# An antibody Fv against a Halomonas DUF2835 protein

A helical tyrosine sits at the heart of this site on a DUF2835 domain-containing protein from Halomonas. The binder is an antibody Fv. Every structure and binding outcome described here comes from computational prediction, not measurement.

Target sequence: MHSIDVILHLSVTECLAYYEGRYDNVRARSVDGRWVVFPAHAVQRVVGHEGVHGVFRITFTDQGRFHHIVPLNRY

Starting design: VH: QVQLTESGPGLVAPSQSLSITCTVSGFSPTSYYDHWVRQPPGKGLEWLVVIKKGRPDSYNSALKSRLSISKDNSKSQVFLKMNSLQTDDTAMYYCARTAPMAYWGQGTTLTVSS VL: DIELTQSPATLSVTPGDSVSLSCRASQSLGIFLHWYQQKSHESPRLLIKYAFMQASGIPSRFSGSGSGTDFTLSINSVETEDFGMYFCQQSFDKPFTFGGGTKLEIK

Folding the sequences together gives this model.
Amino acid sequence: MHSIDVILHLSVTECLAYYEGRYDNVRARSVDGRWVVFPAHAVQRVVGHEGVHGVFRITFTDQGRFHHIVPLNRY
Amino acid sequence: QVQLTESGPGLVAPSQSLSITCTVSGFSPTSYYDHWVRQPPGKGLEWLVVIKKGRPDSYNSALKSRLSISKDNSKSQVFLKMNSLQTDDTAMYYCARTAPMAYWGQGTTLTVSS
Amino acid sequence: DIELTQSPATLSVTPGDSVSLSCRASQSLGIFLHWYQQKSHESPRLLIKYAFMQASGIPSRFSGSGSGTDFTLSINSVETEDFGMYFCQQSFDKPFTFGGGTKLEIK
């Protein structure tokens, strides 16, 4: 299991575009400055009524598949 | 304007198979989530299956072994097949489009009776 | 499968009353709870999507609230056209599921 912490700032409308299947992947900046790509359905797990804003920990399997997303800080 | 229309056999005998077609018009040619939902007479709604691309995303857990979904985007059609019909499969069958289900057909009635 | 419990099963009101319908989930859904109206002999109609967003063309007297496990559909000043069945539906996890429904009927 590997994890990376990413910063997300997405409005509700932006989140729903991913969930409704407009894009398969999300690209986000990690806390340490790298670009991270992960499945758009991960955003579904954490979206609230104001969208997704904050720092989130994404966990991947050893094969690099998305496993889990959790909020660390919400803004 | 946007329309979804179901067509099916109406009446079938137990143990036979159901085939229903949903014909969709009024949408752009992109890929959409398409659902099948049924409603037994006087009862609630039961979600059956969803497909977005050429293979199903997910099935109702209890019916998974009997359900099959496919779609033909060039003809704007979505197909439902259900095997081994029993009398309790009698219901109104709806197709619906998008996530969440914003567009619904008028439904087609299936009666499973000897 | 995620279970959705709607209450009350039947709600009898006079036009002009304001009402709230409850939907409770067996696990957290975030905002992935939707409300549908179904009148007699009609197809379901999407009213509220993502717990709180009105669907296109829906009157402002319909509103939704809640997140997680407890959700509410509110109808401010019920009109005669509002009588019928109301279903909640979750899209947080597959298989998607509906609640058992609440019947809104004239007193």
């Amino acid at each position: 299991m590997h994890s990376i912490d990413v910063i997300l700032h997405l409005s509700v409308t932006e989140c729903l575009a991913y969930y409704e299947g407009r894009y398969d992947n999300v690209r986000a900046r990690s806390v340490d400055g790298r670009w991270v790509v992960f499945p758009a359905h991960a955003v579904q797990r954490v979206v609230g009524h104001e969208g997704v804003h904050g720092v989130f920990r994404i966990t991947f399997t050893d094969q690099g598949r998305f496993h889990h997303i959790v909020p660390l800080n919400r803004y | 304007q946007v329309q979804l229309t179901e067509s099916g056999p109406g009446l079938v005998a137990p143990s036979q198979s159901l085939s229903i077609t949903c014909t969709v018009s009024g949408f752009s040619p992109t890929s959409y989530y398409d659902h099948w939902v049924r409603q037994p007479p006087g009862k609630g709604l039961e979600w059956l299956v969803v497909i977005k691309k050429g293979r199903p995303d997910s099935y109702n857990s209890a019916l998974k072994s009997r359900l099959s979904i496919s779609k033909d985007n060039s003809k704007s059609q979505v197909f439902l097949k259900m095997n081994s019909l029993q009398t309790d499969d009698t219901a109104m069958y709806y197709c619906a489009r998008t996530a969440p289900m914003a567009y619904w057909g008028q439904g087609t009635t299936l009666t499973v009776s000897s | 499968d995620i279970e959705l419990t709607q209450s009350p099963a039947t709600l009898s009101v006079t036009p002009g009353d304001s009402v709230s319908l409850s939907c409770r989930a067996s696990q957290s859904l975030g905002i992935f709870l939707h409300w549908y109206q179904q009148k007699s002999h009609e197809s379901p109609r999407l009213l509220i999507k993502y717990a709180f967003m009105q669907a296109s063309g829906i009157p402002s007297r319909f509103s939704g609230s809640g997140s997680g496990t407890d959700f509410t559909l509110s109808i401010n000043s019920v009109e005669t056209e509002d009588f019928g069945m109301y279903f909640c539906q979750q899209s947080f996890d597959k298989p998607f599921t509906f609640g058992g429904g609440t019947k809104l009927e004239i007193k």

Numbering runs sequentially along each chain, not by an antibody scheme. Binder residues are labelled heavy-chain or light-chain, and unlabelled residues belong to the target. That tyrosine is Y19, which lies with V12, L16, E20, Q44, R45 and V46 in helices, while G21, D24, V47, G48 and H49 lie in loops. Each mutant is made from, and compared with, the running best, initially the starting design.

## The light-chain surface around Y19

Light-chain F32 in CDR-L1 packs against Y19, Q44 and V47. Light-chain Y50 in CDR-L2 touches L16 and Y19 and hydrogen-bonds to E20. Which way does affinity shift with light-chain F32Y and Y50F?

Downward; predicted affinity drops. The mutant has no reliable pose to inspect. Adding a hydroxyl in a packed spot or removing the one that reaches E20 could be responsible.

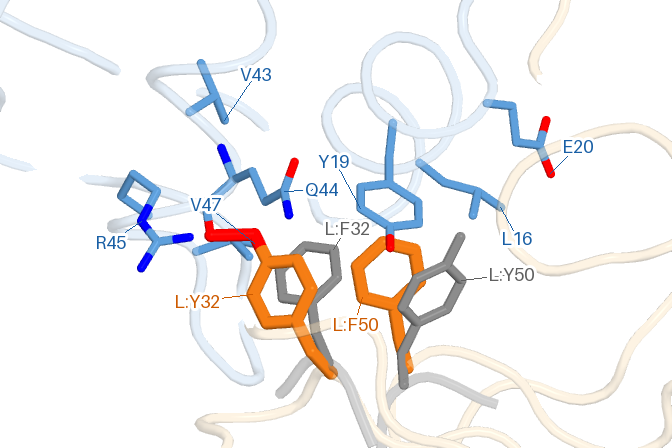
Light-chain F32Y and Y50F near L16, Y19, E20, Q44 and V47, with old side chains gray, new ones orange and target residues blue. These views use one predicted model apiece and draw its polar contacts as dashes; the text goes by what most predictions agree on, which may be fewer bonds.

Light-chain S91 in CDR-L3 hydrogen-bonds to Y19 through its side chain and to Y19 and Q44 through its backbone. Is light-chain S91R with Y50F, which again removes the hydroxyl facing E20, affinity-enhancing, reducing or neutral?

About neutral, as modelled. The phenylalanine keeps its packing but loses the E20 bond. The arginine lies against Y19 and keeps only that backbone bond, while heavy-chain A99 and light-chain H34 also reach Y19. Gains and losses may cancel.

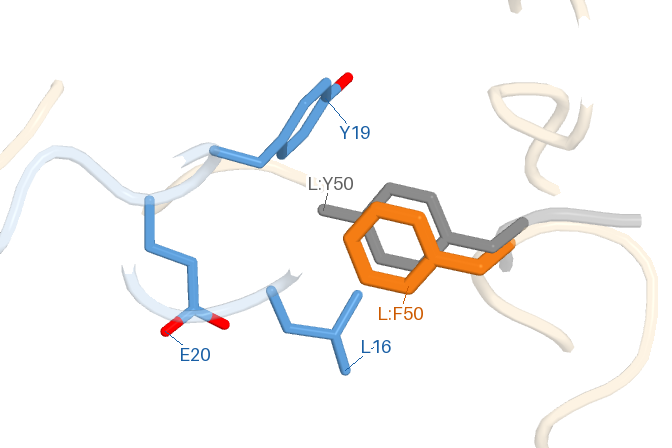
Light-chain Y50F beside L16, Y19 and E20.

Light-chain F92 in CDR-L3 rests on R45 and makes a backbone hydrogen bond to Q44. Where does light-chain F92Y, combined with F32W at the ring touching Y19, Q44 and V47, land relative to the running best?

Below it in the prediction, with no dependable pose. Both mutations enlarge an aromatic side chain, so crowding near Q44 is plausible.

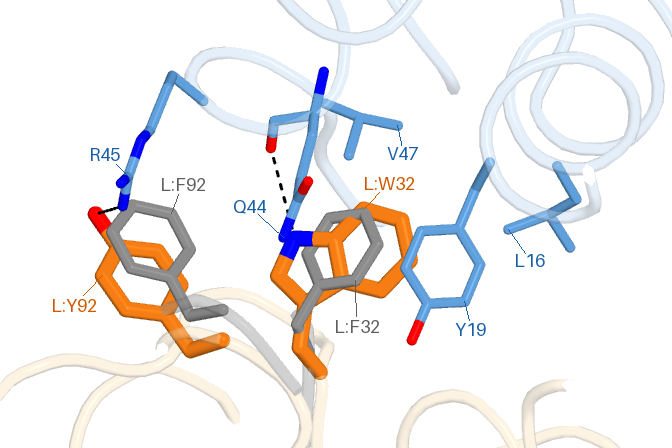
Light-chain F32W and F92Y near L16, Y19, Q44, R45 and V47.

Is binding lower or higher after light-chain S91G alone, which removes the side chain bonded to Y19?

Predicted binding is much higher, and this mutant becomes the running best. Glycine keeps only the backbone bond to Y19, so its contacts do not explain the gain. Extra room or backbone freedom may let Y19 settle better. Light-chain F32 now also reaches L16.

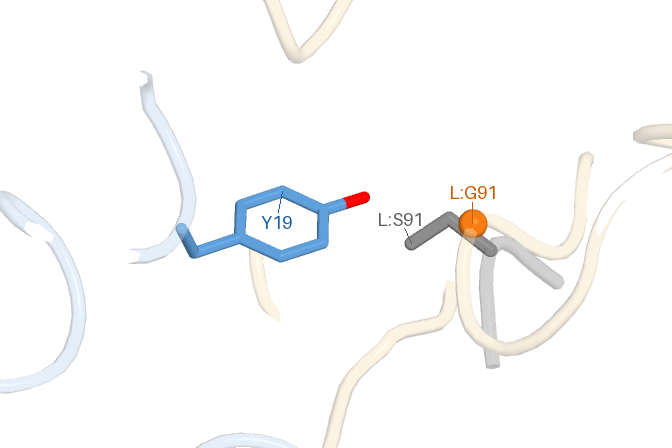
Light-chain S91G beside Y19.

If we introduce light-chain F32S and F92P, replacing the rings that cover L16, Y19, Q44, V47 and R45, should we expect improvement?

No, expect a steep decline. No trustworthy pose emerges. Both mutations remove broad packing surfaces, and proline also constrains a backbone that bonds to Q44.

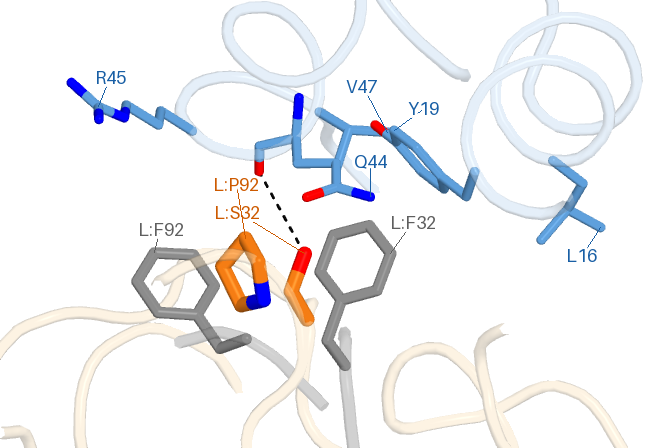
Light-chain F32S and F92P near L16, Y19, Q44, R45 and V47.

## The acidic patch and the neighbouring light-chain loops

Heavy-chain Y33 in CDR-H1 packs against E20, while light-chain Y50 bonds to it and covers L16 and Y19. Which way do heavy-chain Y33K and light-chain Y50K move affinity?

Sharply downward in the prediction, and the pose becomes uncertain. Lysine can pair with glutamate, but here that probably cannot repay the loss of aromatic packing.

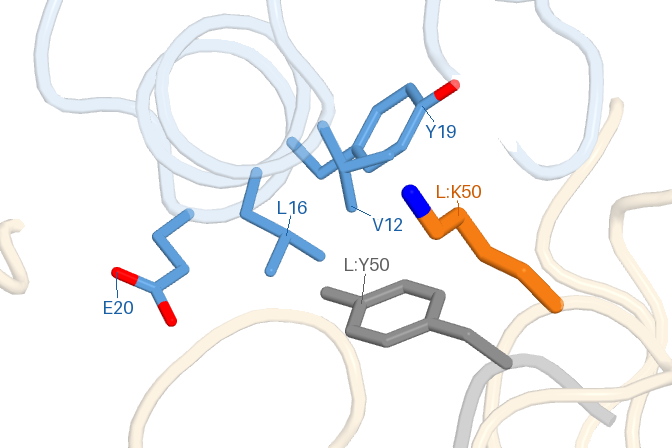
Light-chain Y50K near V12, L16, Y19 and E20.

Light-chain F52 in CDR-L2 leans on H49, and light-chain F32 touches L16, Y19, Q44 and V47. How would you categorise light-chain F32Y with F52M?

Affinity-reducing, by prediction. Methionine still touches H49, but the new tyrosine misses L16, and light-chain Y50 stops packing on E20. Both mutants carrying light-chain F32Y decline, which casts suspicion on the added hydroxyl without isolating it.

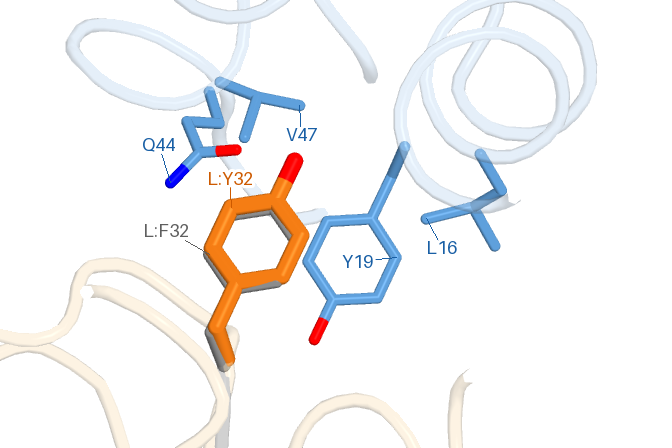
Light-chain F32Y among L16, Y19, Q44 and V47.

Heavy-chain P100 in CDR-H3 grazes E20, and light-chain D93 in CDR-L3 forms a salt bridge with R45. Where does the mutant with heavy-chain P100L and light-chain D93R land?

Below the running best, as computed. Leucine only brushes Y19 and E20, while arginine puts positive charge close to R45. That repulsion likely outweighs the new packing of heavy-chain A99 on E20 and light-chain F92 on Q44.

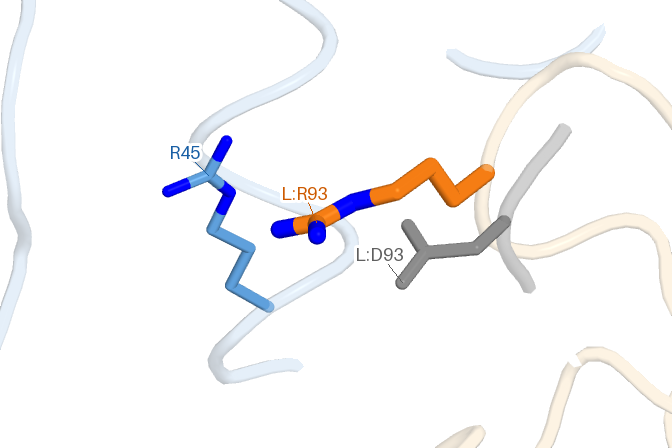
Light-chain D93R beside R45.

Heavy-chain Y32 in CDR-H1 packs on G21 and R22, and light-chain G91 bonds to Y19 through its backbone. Is binding lower or higher after heavy-chain Y32N and light-chain G91N?

Lower, the model predicts. The heavy-chain asparagine bonds to the G21 backbone, the light-chain one adds a backbone bond to Q44, and light-chain G66 bonds to H49. However, packing on R22, L16 and V12 thins, and heavy-chain K52 loses its salt bridge to D24. The added hydrogen bonds apparently do not compensate.

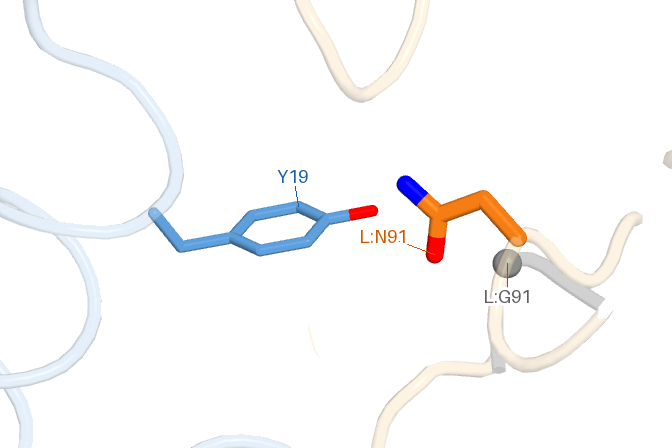
Light-chain G91N beside Y19.

In the running best, heavy-chain K52 in CDR-H2 pairs with D24, and light-chain F32 spans L16, Y19, Q44 and V47. Should we expect improvement from heavy-chain K52E with light-chain F32L?

No, expect a large decline, with no credible pose. Glutamate would repel D24, and leucine lacks the flat face of a ring. Either could be the cause.

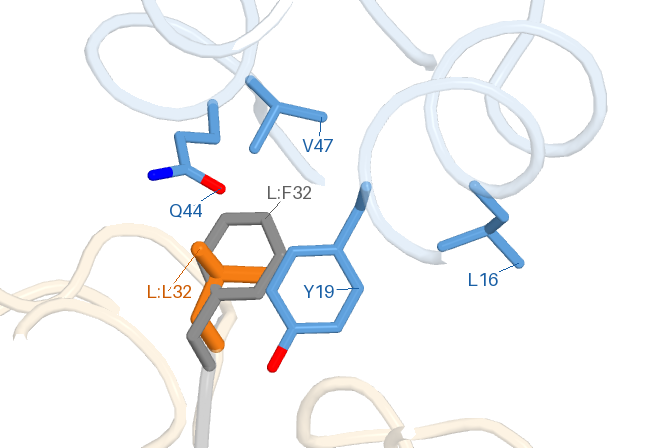
Light-chain F32L near L16, Y19, Q44 and V47.

Light-chain Y50 contacts L16, Y19 and E20, while light-chain G91 offers Y19 only backbone. In which direction do light-chain Y50L and G91L shift affinity?

Downward; predicted affinity falls a long way. Both leucines touch Y19, as does light-chain H34, but light-chain position 50 loses E20 and light-chain F32 loses L16. Filling the space that glycine leaves may shift the fit, though the missing tyrosine could matter as much.

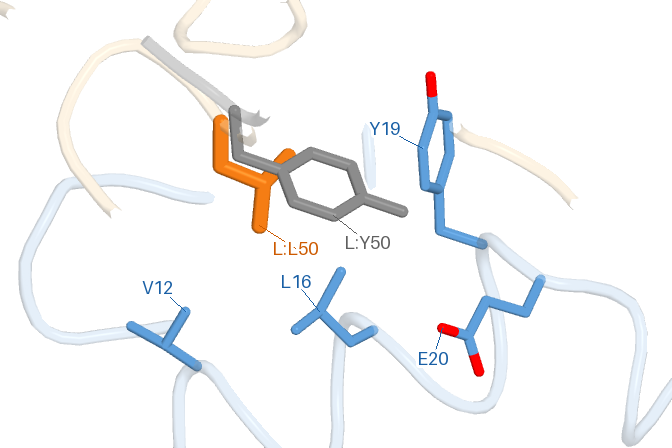
Light-chain Y50L near V12, L16, Y19 and E20.

## The flanks at E20 and R45 to H49

Heavy-chain P100 hardly reaches E20, and light-chain G30 in CDR-L1 has no steady target contact. Is heavy-chain P100K with light-chain G30R enhancing, reducing or neutral?

Predicted to be affinity-enhancing, and both mutations enter the running best. Lysine forms a salt bridge with E20. Arginine lies along R45 and V46 and hydrogen-bonds to the V46 and V47 backbone. Both give underused positions a partner, which probably outweighs the packing lost by light-chain F32 on L16 and light-chain Y50 on E20.

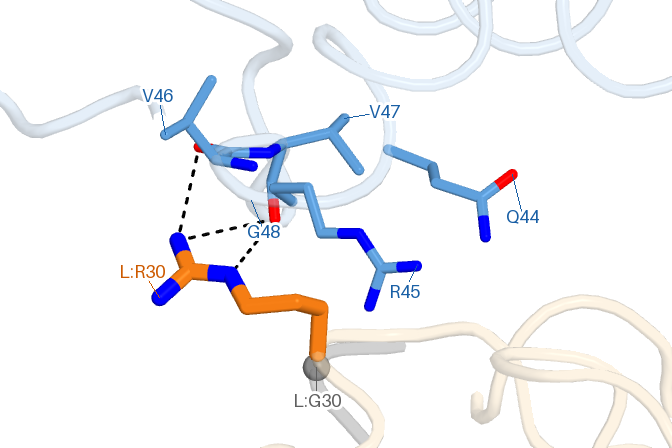
Light-chain G30R alongside Q44, R45, V46, V47 and G48.

Heavy-chain Y32 covers G21 and R22, while light-chain F92 packs on R45 and bonds to Q44. Where does heavy-chain Y32T with light-chain F92T stand against the running best?

Far below it in the prediction. The heavy-chain threonine touches G21 and bonds to the E20 backbone, but the light-chain one merely skims Q44. Light-chain R30 also lets go of V46 and V47, suggesting that the ring at light-chain position 92 helps position it.

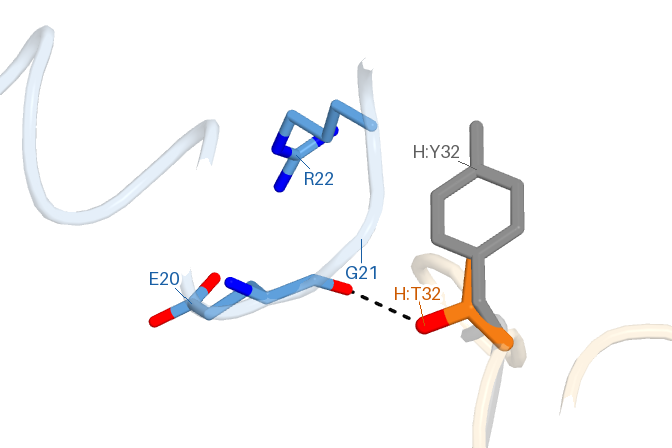
Heavy-chain Y32T near E20, G21 and R22.

Heavy-chain Y33 packs on E20, and light-chain F52 on H49. Is binding lower or higher after heavy-chain Y33W and light-chain F52L?

Modelled binding is higher, so both mutations carry forward. Tryptophan packs on Y19 and bonds to the E20 backbone, while leucine retains H49. Light-chain I31 gains H49 and light-chain F32 regains L16, though heavy-chain Y32, K52 and A99 lose contacts with R22, D24 and Y19, respectively. The indole's reach and NH donor offer a plausible explanation, but neither mutation is tested alone.

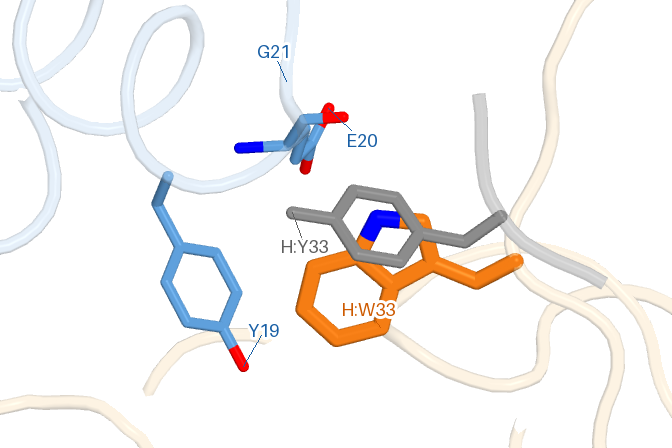
Heavy-chain Y33W beside Y19, E20 and G21.

Light-chain I31 lies against V47, G48 and H49, next to light-chain F32 on L16, Y19, Q44 and V47. Should light-chain I31L and F32L be expected to improve the binder?

No, a large decline is predicted, and the pose is unreliable. Both mutations preserve hydrophobicity, so shape probably matters. Light-chain F32L appears in both this steep drop and an earlier one, making it the stronger suspect.

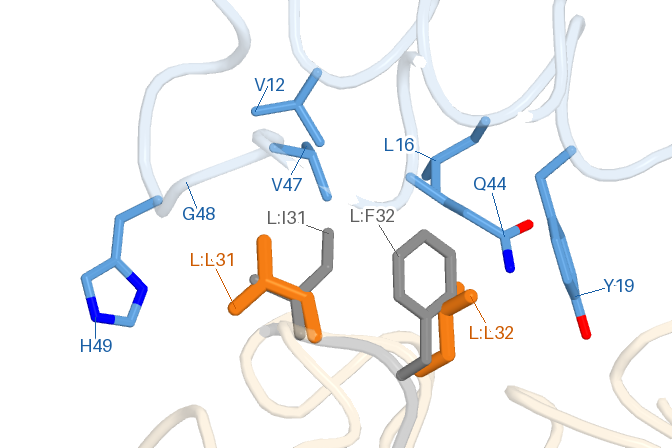
Light-chain I31L and F32L near L16, Y19, Q44, V47, G48 and H49.

## The Q44 to V47 segment and the periphery

Light-chain R30 packs on R45 and V46 and bonds to the V46 and V47 backbone. Which way does light-chain R30Y move affinity?

Steeply downward, as predicted. Tyrosine packs on R45 and bonds to its backbone but misses V46 and V47. Light-chain D93 loses its R45 salt bridge, and light-chain F32 loses L16. Arginine's length and hydrogen-bond donors seem to suit this backbone better than a rigid ring.

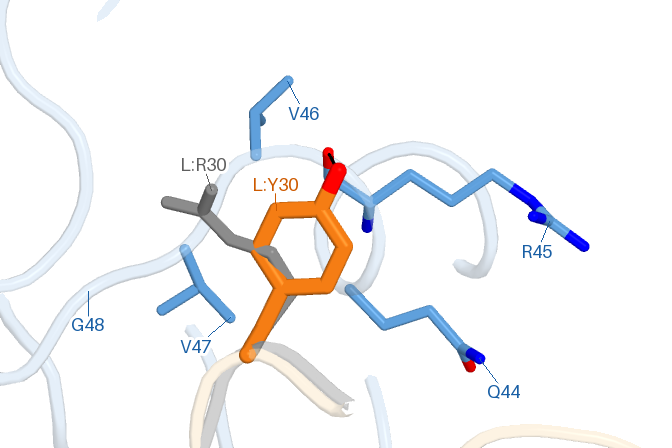
Light-chain R30Y alongside Q44, R45, V46, V47 and G48.

Light-chain F92 now packs on both Q44 and R45 and keeps its backbone bond to Q44. How would you categorise light-chain F92V?

Strongly affinity-reducing in the model. Valine scarcely reaches Q44, light-chain R30 trades its V46 and V47 backbone bonds for one to Q44, and light-chain F32 loses L16. This single mutation echoes the threonine mutant, supporting the idea that the ring organises its neighbours.

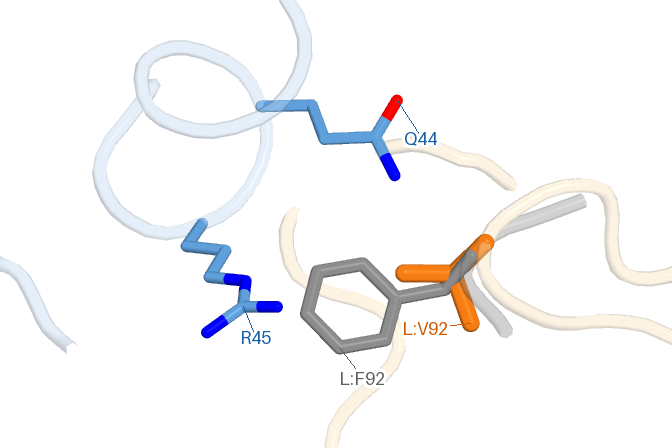
Light-chain F92V beside Q44 and R45.

Neither heavy-chain A102 in CDR-H3 nor light-chain L29 in CDR-L1 steadily touches the target. Where does heavy-chain A102Q with light-chain L29V land?

On par in the prediction, so the running best stays. Neither new side chain makes a steady contact, which likely explains the lack of effect.

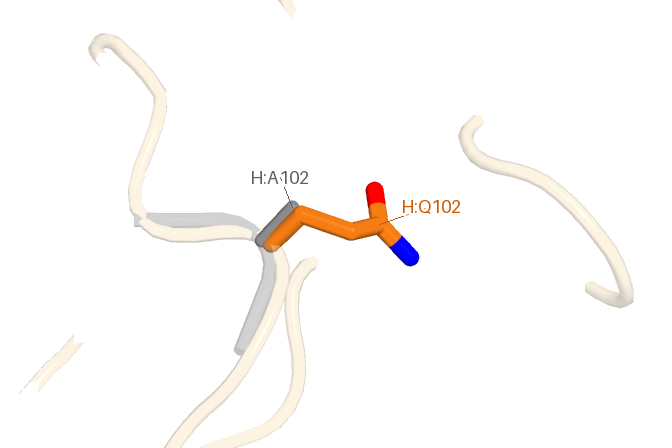
Heavy-chain A102Q, with no target residue close enough to be drawn.

## What the target wants from a binder

The best design overall carries heavy-chain Y33W and P100K with light-chain G30R, F52L and S91G. It is predicted to bind far better than the start, with a confidently modelled interface.

Final design: VH: QVQLTESGPGLVAPSQSLSITCTVSGFSPTSYWDHWVRQPPGKGLEWLVVIKKGRPDSYNSALKSRLSISKDNSKSQVFLKMNSLQTDDTAMYYCARTAKMAYWGQGTTLTVSS VL: DIELTQSPATLSVTPGDSVSLSCRASQSLRIFLHWYQQKSHESPRLLIKYALMQASGIPSRFSGSGSGTDFTLSINSVETEDFGMYFCQQGFDKPFTFGGGTKLEIK

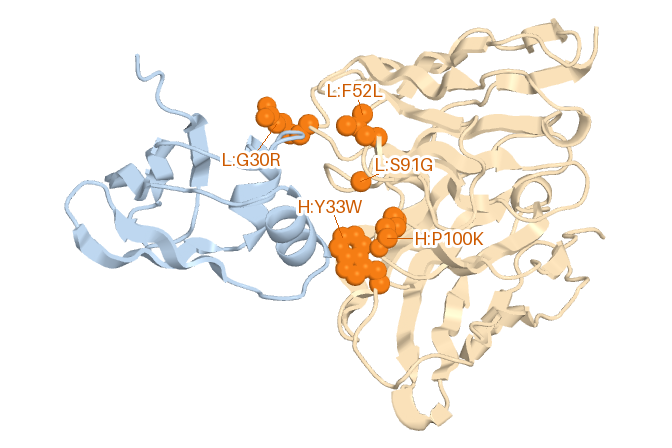
The whole final complex, with the target pale blue, the binder pale orange and side chains that differ from the start as orange spheres.

Around L16 and Y19, the predictions favor aromatic packing from light-chain F32 and Y50, with glycine at light-chain position 91. Every mutant that replaces light-chain F32 declines, although each has a second mutation. On the acidic side, they favor heavy-chain W33 against Y19 and the E20 backbone, heavy-chain K100 paired with E20 and heavy-chain K53 with D24.

Along Q44 to V47, they favor a large ring at light-chain F92, a long hydrogen-bond donor at light-chain R30 and an acid at light-chain D93 facing R45. Light-chain I31, L52 and M53 supply hydrophobic contacts on V47 to H49, V12 and L16.

The predictions argue against small branched side chains at light-chain position 92, swapping the central rings for lysine or leucine, and reversing the charges that face R45 or D24. Added charge fares best where it finds a partner without sacrificing aromatic packing.